Nanobody design against a plasmid stabilization protein

The target is a plasmid stabilization protein from unclassified Acidobacteriota, possibly a single domain of it: MNVSEPASLELTEAVRWYEERRPGWGSRLFDSVTDALTLIEAYSEIGSVRQGPFSARQFRVRGFPYVIVYRVRSDDIYVVAVAHTSRRPGYWSHRD

The starting nanobody, numbered sequentially along the chain as the target is: EVQLVESGGGLVQAGGSLRLSCVASGIITDNNVLAWYRQPPGNERDWVATIFHLTLLYADSVKGRFTVSRDNAKNTLYLQMNSLEPEDTATYYCWDKGRDIWGQGTLVTVSS

Predicted starting complex, target first:
Amino acid sequence: MNVSEPASLELTEAVRWYEERRPGWGSRLFDSVTDALTLIEAYSEIGSVRQGPFSARQFRVRGFPYVIVYRVRSDDIYVVAVAHTSRRPGYWSHRD
Amino acid sequence: EVQLVESGGGLVQAGGSLRLSCVASGIITDNNVLAWYRQPPGNERDWVATIFHLTLLYADSVKGRFTVSRDNAKNTLYLQMNSLEPEDTATYYCWDKGRDIWGQGTLVTVSS
Repeated sequence: MNVSEPASLELTEAVRWYEERRPGWGSRLFDSVTDALTLIEAYSEIGSVRQGPFSARQFRVRGFPYVIVYRVRSDDIYVVAVAHTSRRPGYWSHRD
Repeated sequence: EVQLVESGGGLVQAGGSLRLSCVASGIITDNNVLAWYRQPPGNERDWVATIFHLTLLYADSVKGRFTVSRDNAKNTLYLQMNSLEPEDTATYYCWDKGRDIWGQGTLVTVSS
């Protein structure tokens, strides 16, 4: 599994944002995201196929308004985004 | 089976610094969720810090004083501890979340 730099930064920002609002909530978001990544690593087709110009999948983060956007490549899984559900659909579509 | 071994603990005066190491017998990558915990004498194990890719998390009690890092080429997790206080006295453990394995711990004693 390869997590893109933009996705890593989105995770870091999300963790900081929740931790600033309530101590311990950044850690809870982090755990939910890393649990989702573990499931995606084990079951690469678990996420829903997203319609659009890219063949990407989405998997919801339990308990938080985030989705993991990822692609299944020939020999790995590429995490494109850790996307807040309020953001413009497909804003990540130009990411490699 | 992968094992974790901590080192670098010892006796240090308040205000001092120590650097802890945790060496894995197997490969670690950015995809490993690695953490430091500590157990003060007579108390439960408390979370200290976690590292995963670009995300670094710290307990409030250590923010600004402790820094977690890793060197994947050496299969090693680090904890740099600065401005140590007597309340930091504990046995420090490293943890790999994905493998659910713990090191045996290294004792840090901070004297006033």

All structures and all gains or losses in binding described here are computed, and none has been checked by experiment.

Round 1 applies T50N/F52M/L54R to CDR2 of the starting nanobody, the initial template. Binder T50 rests against target F30, F52 against target L11, F30, T34 and L37, and L54 against target S8 and L9. Predicted affinity falls. The variant cannot be placed reliably on the target. Losing an aromatic ring and adding polarity beside a largely hydrophobic surface may both contribute, but the three effects cannot be separated.

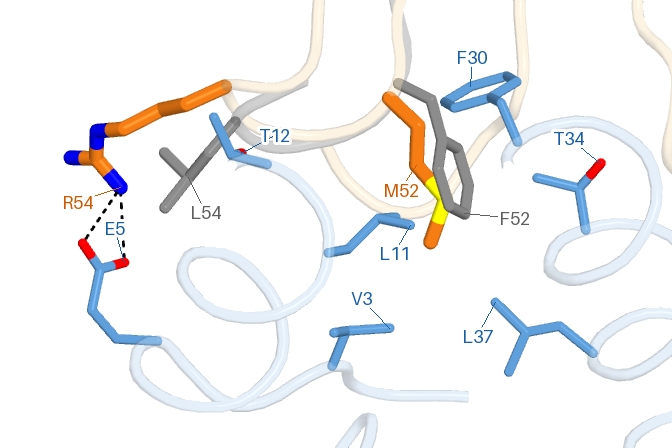
F52M and L54R near target V3, E5, L11, T12, F30, T34 and L37, with old side chains in gray, new ones in orange and target residues in blue. The close-ups each come from a single predicted structure, whose polar contacts are dashed; the description keeps to bonds found in a majority of the models.

Round 2 tests V33I in CDR1, where the valine touches target F30 and T34. The modelled interaction is essentially unchanged, so the template stays. Isoleucine keeps the T34 contact but not the one with F30. The site seems to accept an extra methylene without gaining from it.

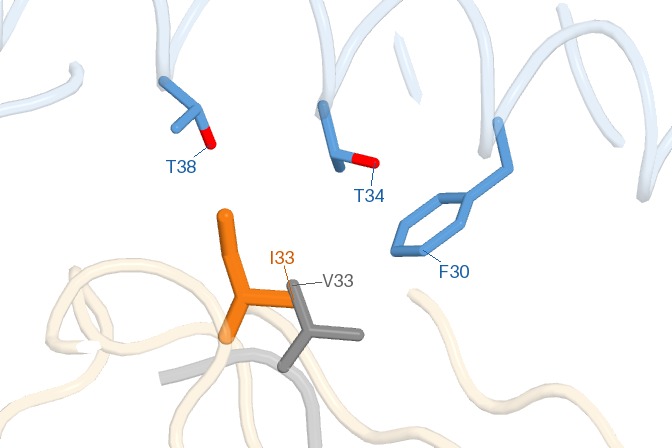
V33I with target F30, T34 and T38.

Round 3 combines H53N/L54H/K97M. In CDR2, H53 lies against target V3 and L54 against target S8 and L9, while K97 in CDR3 hydrogen-bonds to target T34 and forms a salt bridge with D35. The combination is predicted to weaken binding greatly, and no dependable binding mode emerges. Methionine can make neither of the lysine's polar interactions, which is a plausible cause, although the two CDR2 mutations could matter too.

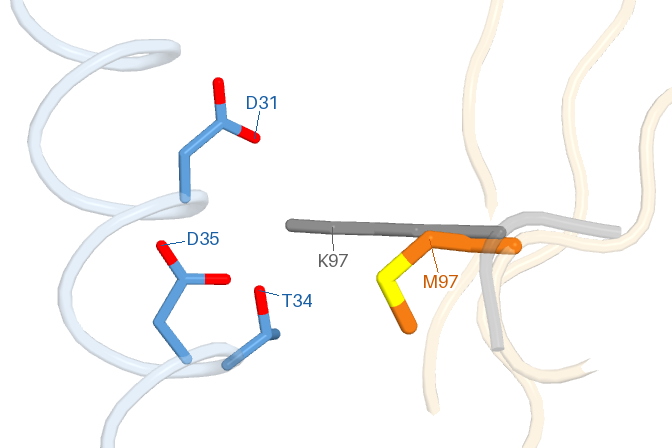
K97M laid onto the template's pose, with target D31, T34 and D35.

Round 4 pairs V33I/H53L, replacing the valine that touches target F30 and T34 and the histidine that touches target V3. The modelled interaction gets stronger, and this variant becomes the template. I33 contacts target T34, and L53 reaches target S8 as well as V3. Since V33I alone was neutral, the gain probably comes from the leucine, which may cover this patch near the target's N terminus more fully in this pose.

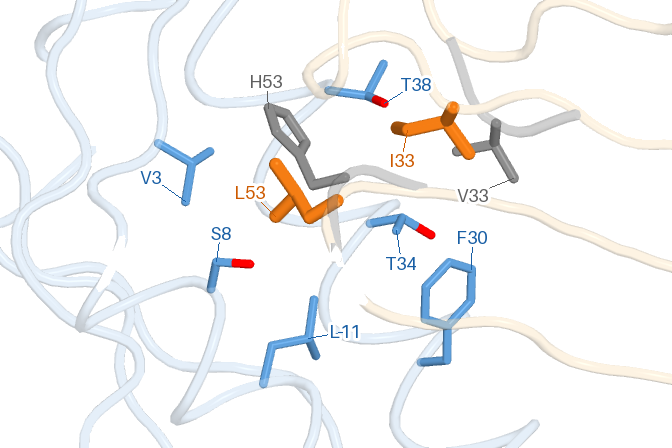
H53L and V33I among target V3, S8, L11, F30, T34 and T38.

Round 5 makes L53N/T55F/L57Y in CDR2. L53 touches target V3 and S8, T55 hydrogen-bonds to target T12 and lies against V15 and F30, and L57 also meets target F30. Predicted affinity falls sharply, leaving no trustworthy pose to inspect. The threonine hydroxyl is gone and two large rings are added next to target F30, so lost hydrogen bonding and crowding are both possible explanations.

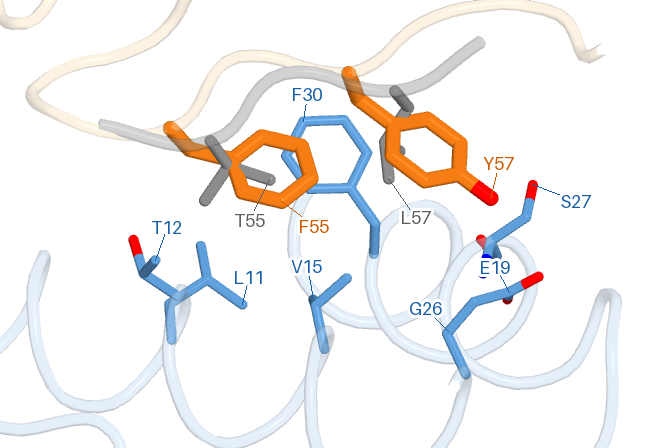
T55F and L57Y with target L11, T12, V15, E19, G26, S27 and F30.

Round 6 tries N31T in CDR1. In the current template, this asparagine hydrogen-bonds to the backbone of target V3. The mutation is computed to be unfavorable and is not kept. Threonine bonds to the backbone of target M1 instead and leans on N2 and V3. These contacts do not clearly explain the loss, though an amide may suit the exposed backbone better than a shorter, branched side chain.

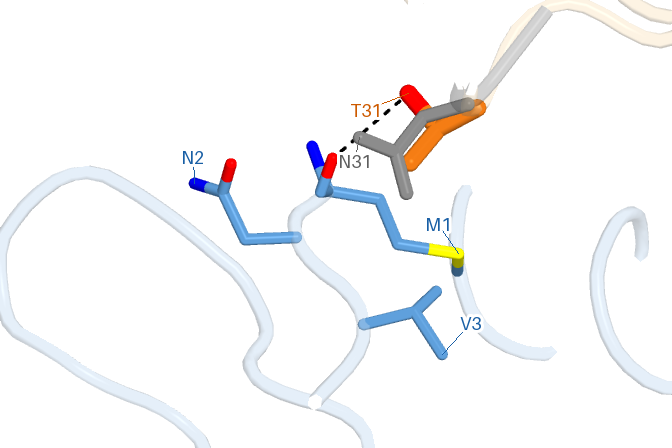
N31T beside target M1, N2 and V3.

Round 7 takes L57Y alone, at the CDR2 leucine that touches target F30. The modelled interaction gets much weaker, and the nanobody finds no well-defined position. This mutation could therefore account for round 5 by itself, which leaves T55F and L53N unjudged. Tyrosine may be too bulky here, or its hydroxyl may be buried without a partner.

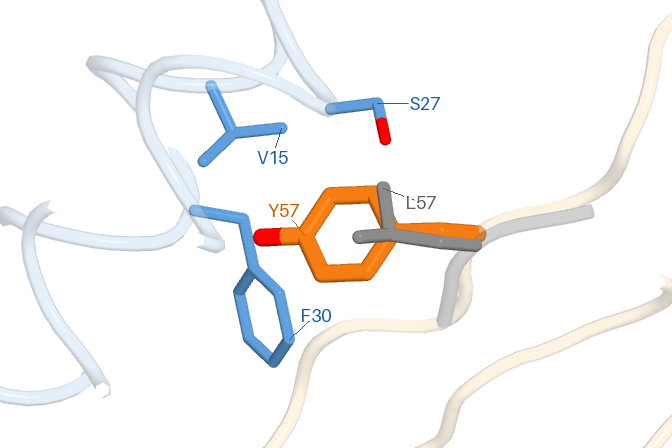
L57Y with target V15, S27 and F30.

Round 8 introduces I33T/L57F, where I33 contacts target T34 and L57 contacts target F30. The pair is far inferior to the template by the score, with no reliable complex. Another ring at position 57 is the natural suspect, but the more polar threonine at 33 could also be costly.

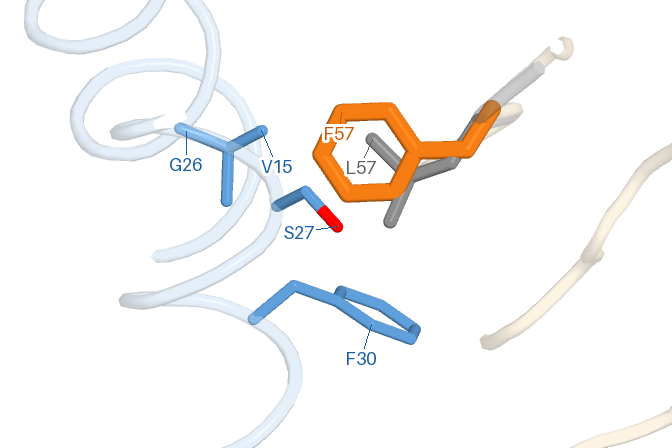
L57F near target V15, G26, S27 and F30.

Round 9 isolates L57F, again replacing the leucine against target F30. It is predicted to weaken binding severely, and the pose is once more uncertain. I33T is thus not needed to explain round 8. Because phenylalanine fares as poorly as tyrosine, the problem is probably the size and rigidity of the ring rather than the hydroxyl.

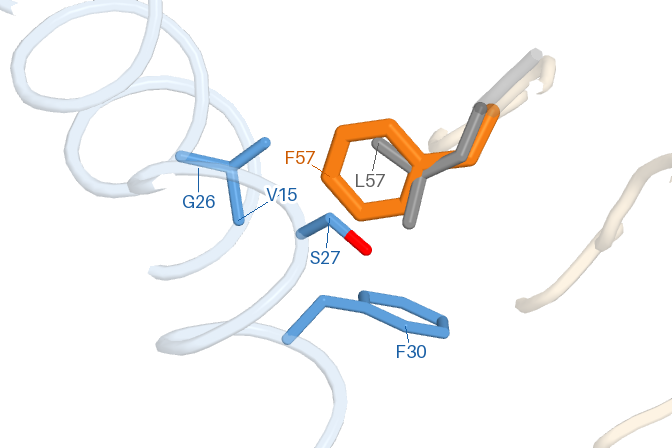
L57F as a single mutation, with target V15, G26, S27 and F30.

Round 10 tests L53D/K97R. L53 sits on target V3 and S8, and K97 engages target T34 and D35 through a hydrogen bond and a salt bridge. Predicted affinity falls steeply, and no convincing pose remains. Aspartate brings a charge to the nonpolar V3 contact, while arginine keeps the positive charge at 97 but alters its reach and shape. Either could be responsible.

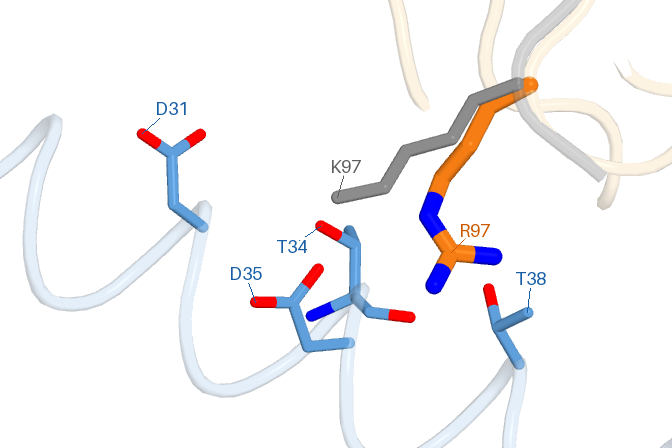
K97R superimposed on the template's pose, with target D31, T34, D35 and T38.

Round 11 makes L56I at a CDR2 position with no consistent target contact. The change is computed to be favorable and joins the template. Isoleucine has no consistent contact either, but binder L57 now touches target S27 and K97 lies more closely against target D35. The effect appears indirect. A β-branched side chain favors an extended backbone and may steady this stretch of CDR2.

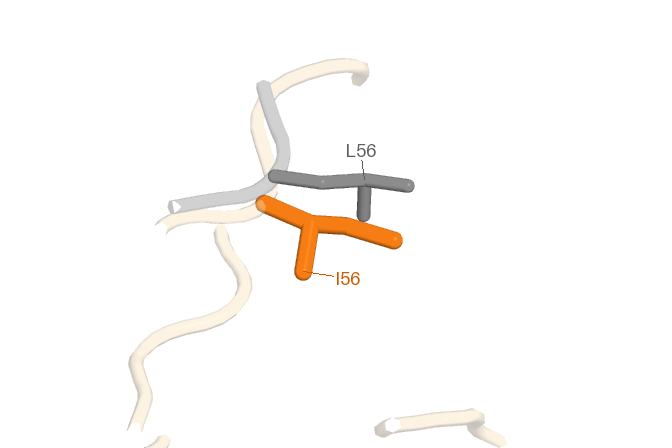
L56I, with no target residue close enough to be drawn.

Round 12 tests T50A in CDR2, where the threonine rests on target F30. The modelled interaction gets much stronger, and the mutation is carried forward. Alanine still touches F30, and binder L57 adds a contact with target V15. Binder D60 also comes near target E19, a like-charge pairing that does not cancel the gain. A small nonpolar side chain probably lets the surfaces settle closer around F30 without burying a hydroxyl.

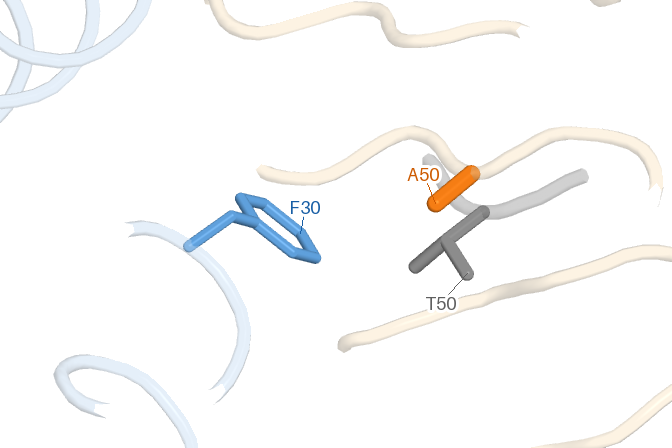
T50A against target F30.

Round 13 combines N32S/L53H/L57G, which includes a return to the original histidine at 53. N32 in CDR1 has no lasting target contact, L53 touches target V3 and S8, and L57 touches target V15, S27 and F30. Predicted affinity rises, making this the new template. The nanobody shifts on the target. S32 still makes no lasting contact, H53 lies against target N2 and V3, and G57 only grazes target V15. Binder N31 moves its hydrogen bond from the backbone of target V3 to that of M1 and also rests against M1. Framework W47 gains a contact with target E19, while binder F52 loses target L11 and T34.

Removing the side chain at 57 may make room for this shift, consistent with the poor results for rings there, but none of the three mutations is isolated. Whether leucine or histidine suits position 53 may depend on the pose.

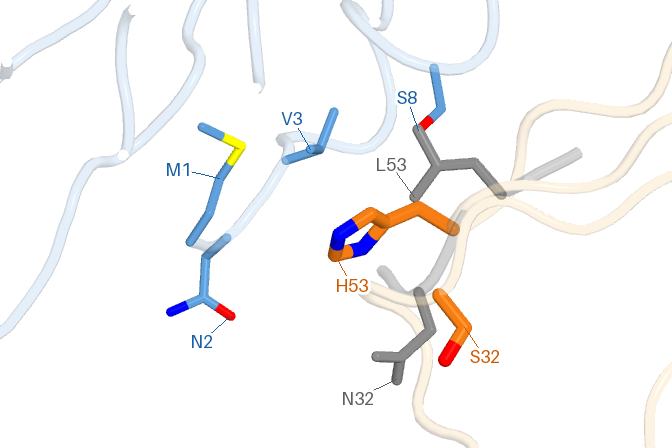
L53H and N32S with target M1, N2, V3 and S8.

Round 14 applies A50F/I56Y. A50 touches target F30, and I56 now makes a backbone hydrogen bond to target T12. The variant is inferior by the score and is set aside. F50 reaches target V15 as well as F30, but Y56 loses the hydrogen bond and merely brushes T12. Binder T55 gives up its contact with target F30 and gains one with T12. The ring at 50 may displace its neighbors, or the loss of β-branching at 56 may unsettle the strand.

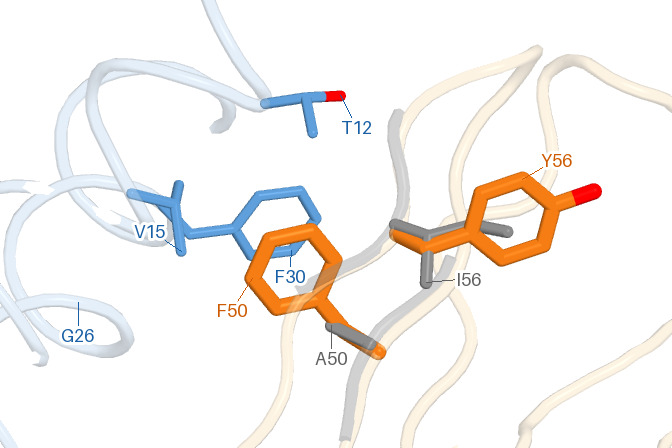
A50F and I56Y with target T12, V15, G26 and F30.

Round 15 makes Y58F/A59S/K97Y. Y58 and A59 in CDR2 have only marginal contact with target E19. K97 by now forms salt bridges with target D31 and D35 and hydrogen-bonds to T34 and the backbone of D31. The set is predicted to weaken binding heavily and yields no credible pose. Losing the positive charge between two aspartates is the likeliest cause, though the other mutations are not tested separately.

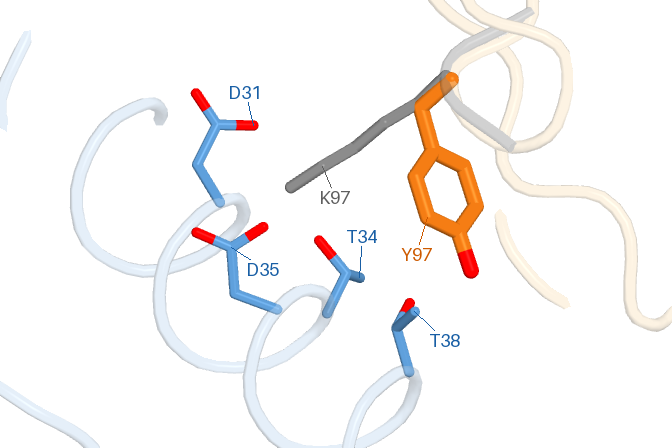
K97Y overlaid on the template's pose, with target D31, T34, D35 and T38.

Round 16 tries I56V at the residue whose backbone hydrogen-bonds to target T12. Predicted affinity holds about level, and the template keeps isoleucine. Valine preserves the hydrogen bond, which fits the idea that β-branching matters more here than side-chain length.

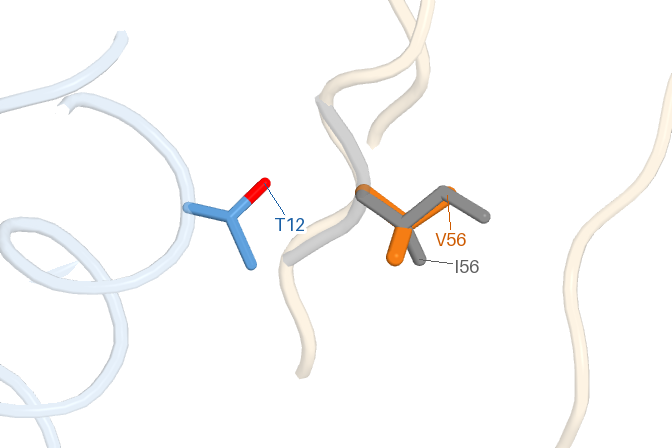
I56V beside target T12.

The best design overall is the template from round 13, carrying N32S/V33I/T50A/L56I/L57G. It has a confidently modelled interface and is predicted to bind far more strongly than the starting nanobody.

Its sequence is: EVQLVESGGGLVQAGGSLRLSCVASGIITDNSILAWYRQPPGNERDWVAAIFHLTIGYADSVKGRFTVSRDNAKNTLYLQMNSLEPEDTATYYCWDKGRDIWGQGTLVTVSS

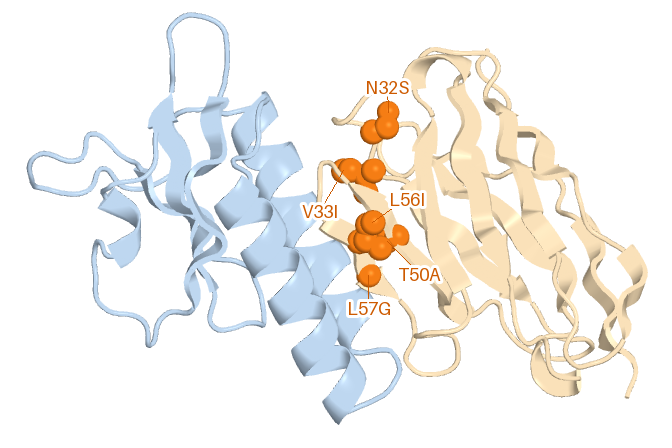
The whole final complex, with the target in pale blue, the binder in pale orange and side chains that differ from the start as orange spheres.

The predictions favor a binder that fits closely around target F30, which binder I33, A50, F52 and T55 all touch. Position 50 does best small and nonpolar, with alanine giving the largest single gain. Position 33 accepts valine or isoleucine. The best design retains the aromatic F52, which also covers target V3 and L37, and the small polar T55, which hydrogen-bonds to the backbone of target S8. Position 56 favors a β-branched residue, its backbone bonded to target T12. Position 57 accommodates leucine or, in the shifted pose, glycine.

Around this core, the predictions favor asparagine at 31 for the target's N-terminal backbone, histidine or leucine at 53 against target V3, and lysine at 97 for target D31, T34 and D35. Every variant lacking that lysine scores far lower, although each carries other mutations too. Binder L54 touches target E5, and the framework extends the interface, with W47 on target E19, G26 and S27, the backbone of D60 bonded to target E19, and K63 paired with target E20. The clearest thing to avoid is an aromatic ring at 57, followed by threonine at 31. Bulk at 50 or 56 and asparagine or aspartate at 53 also look unfavorable, but that evidence comes only from combined mutations.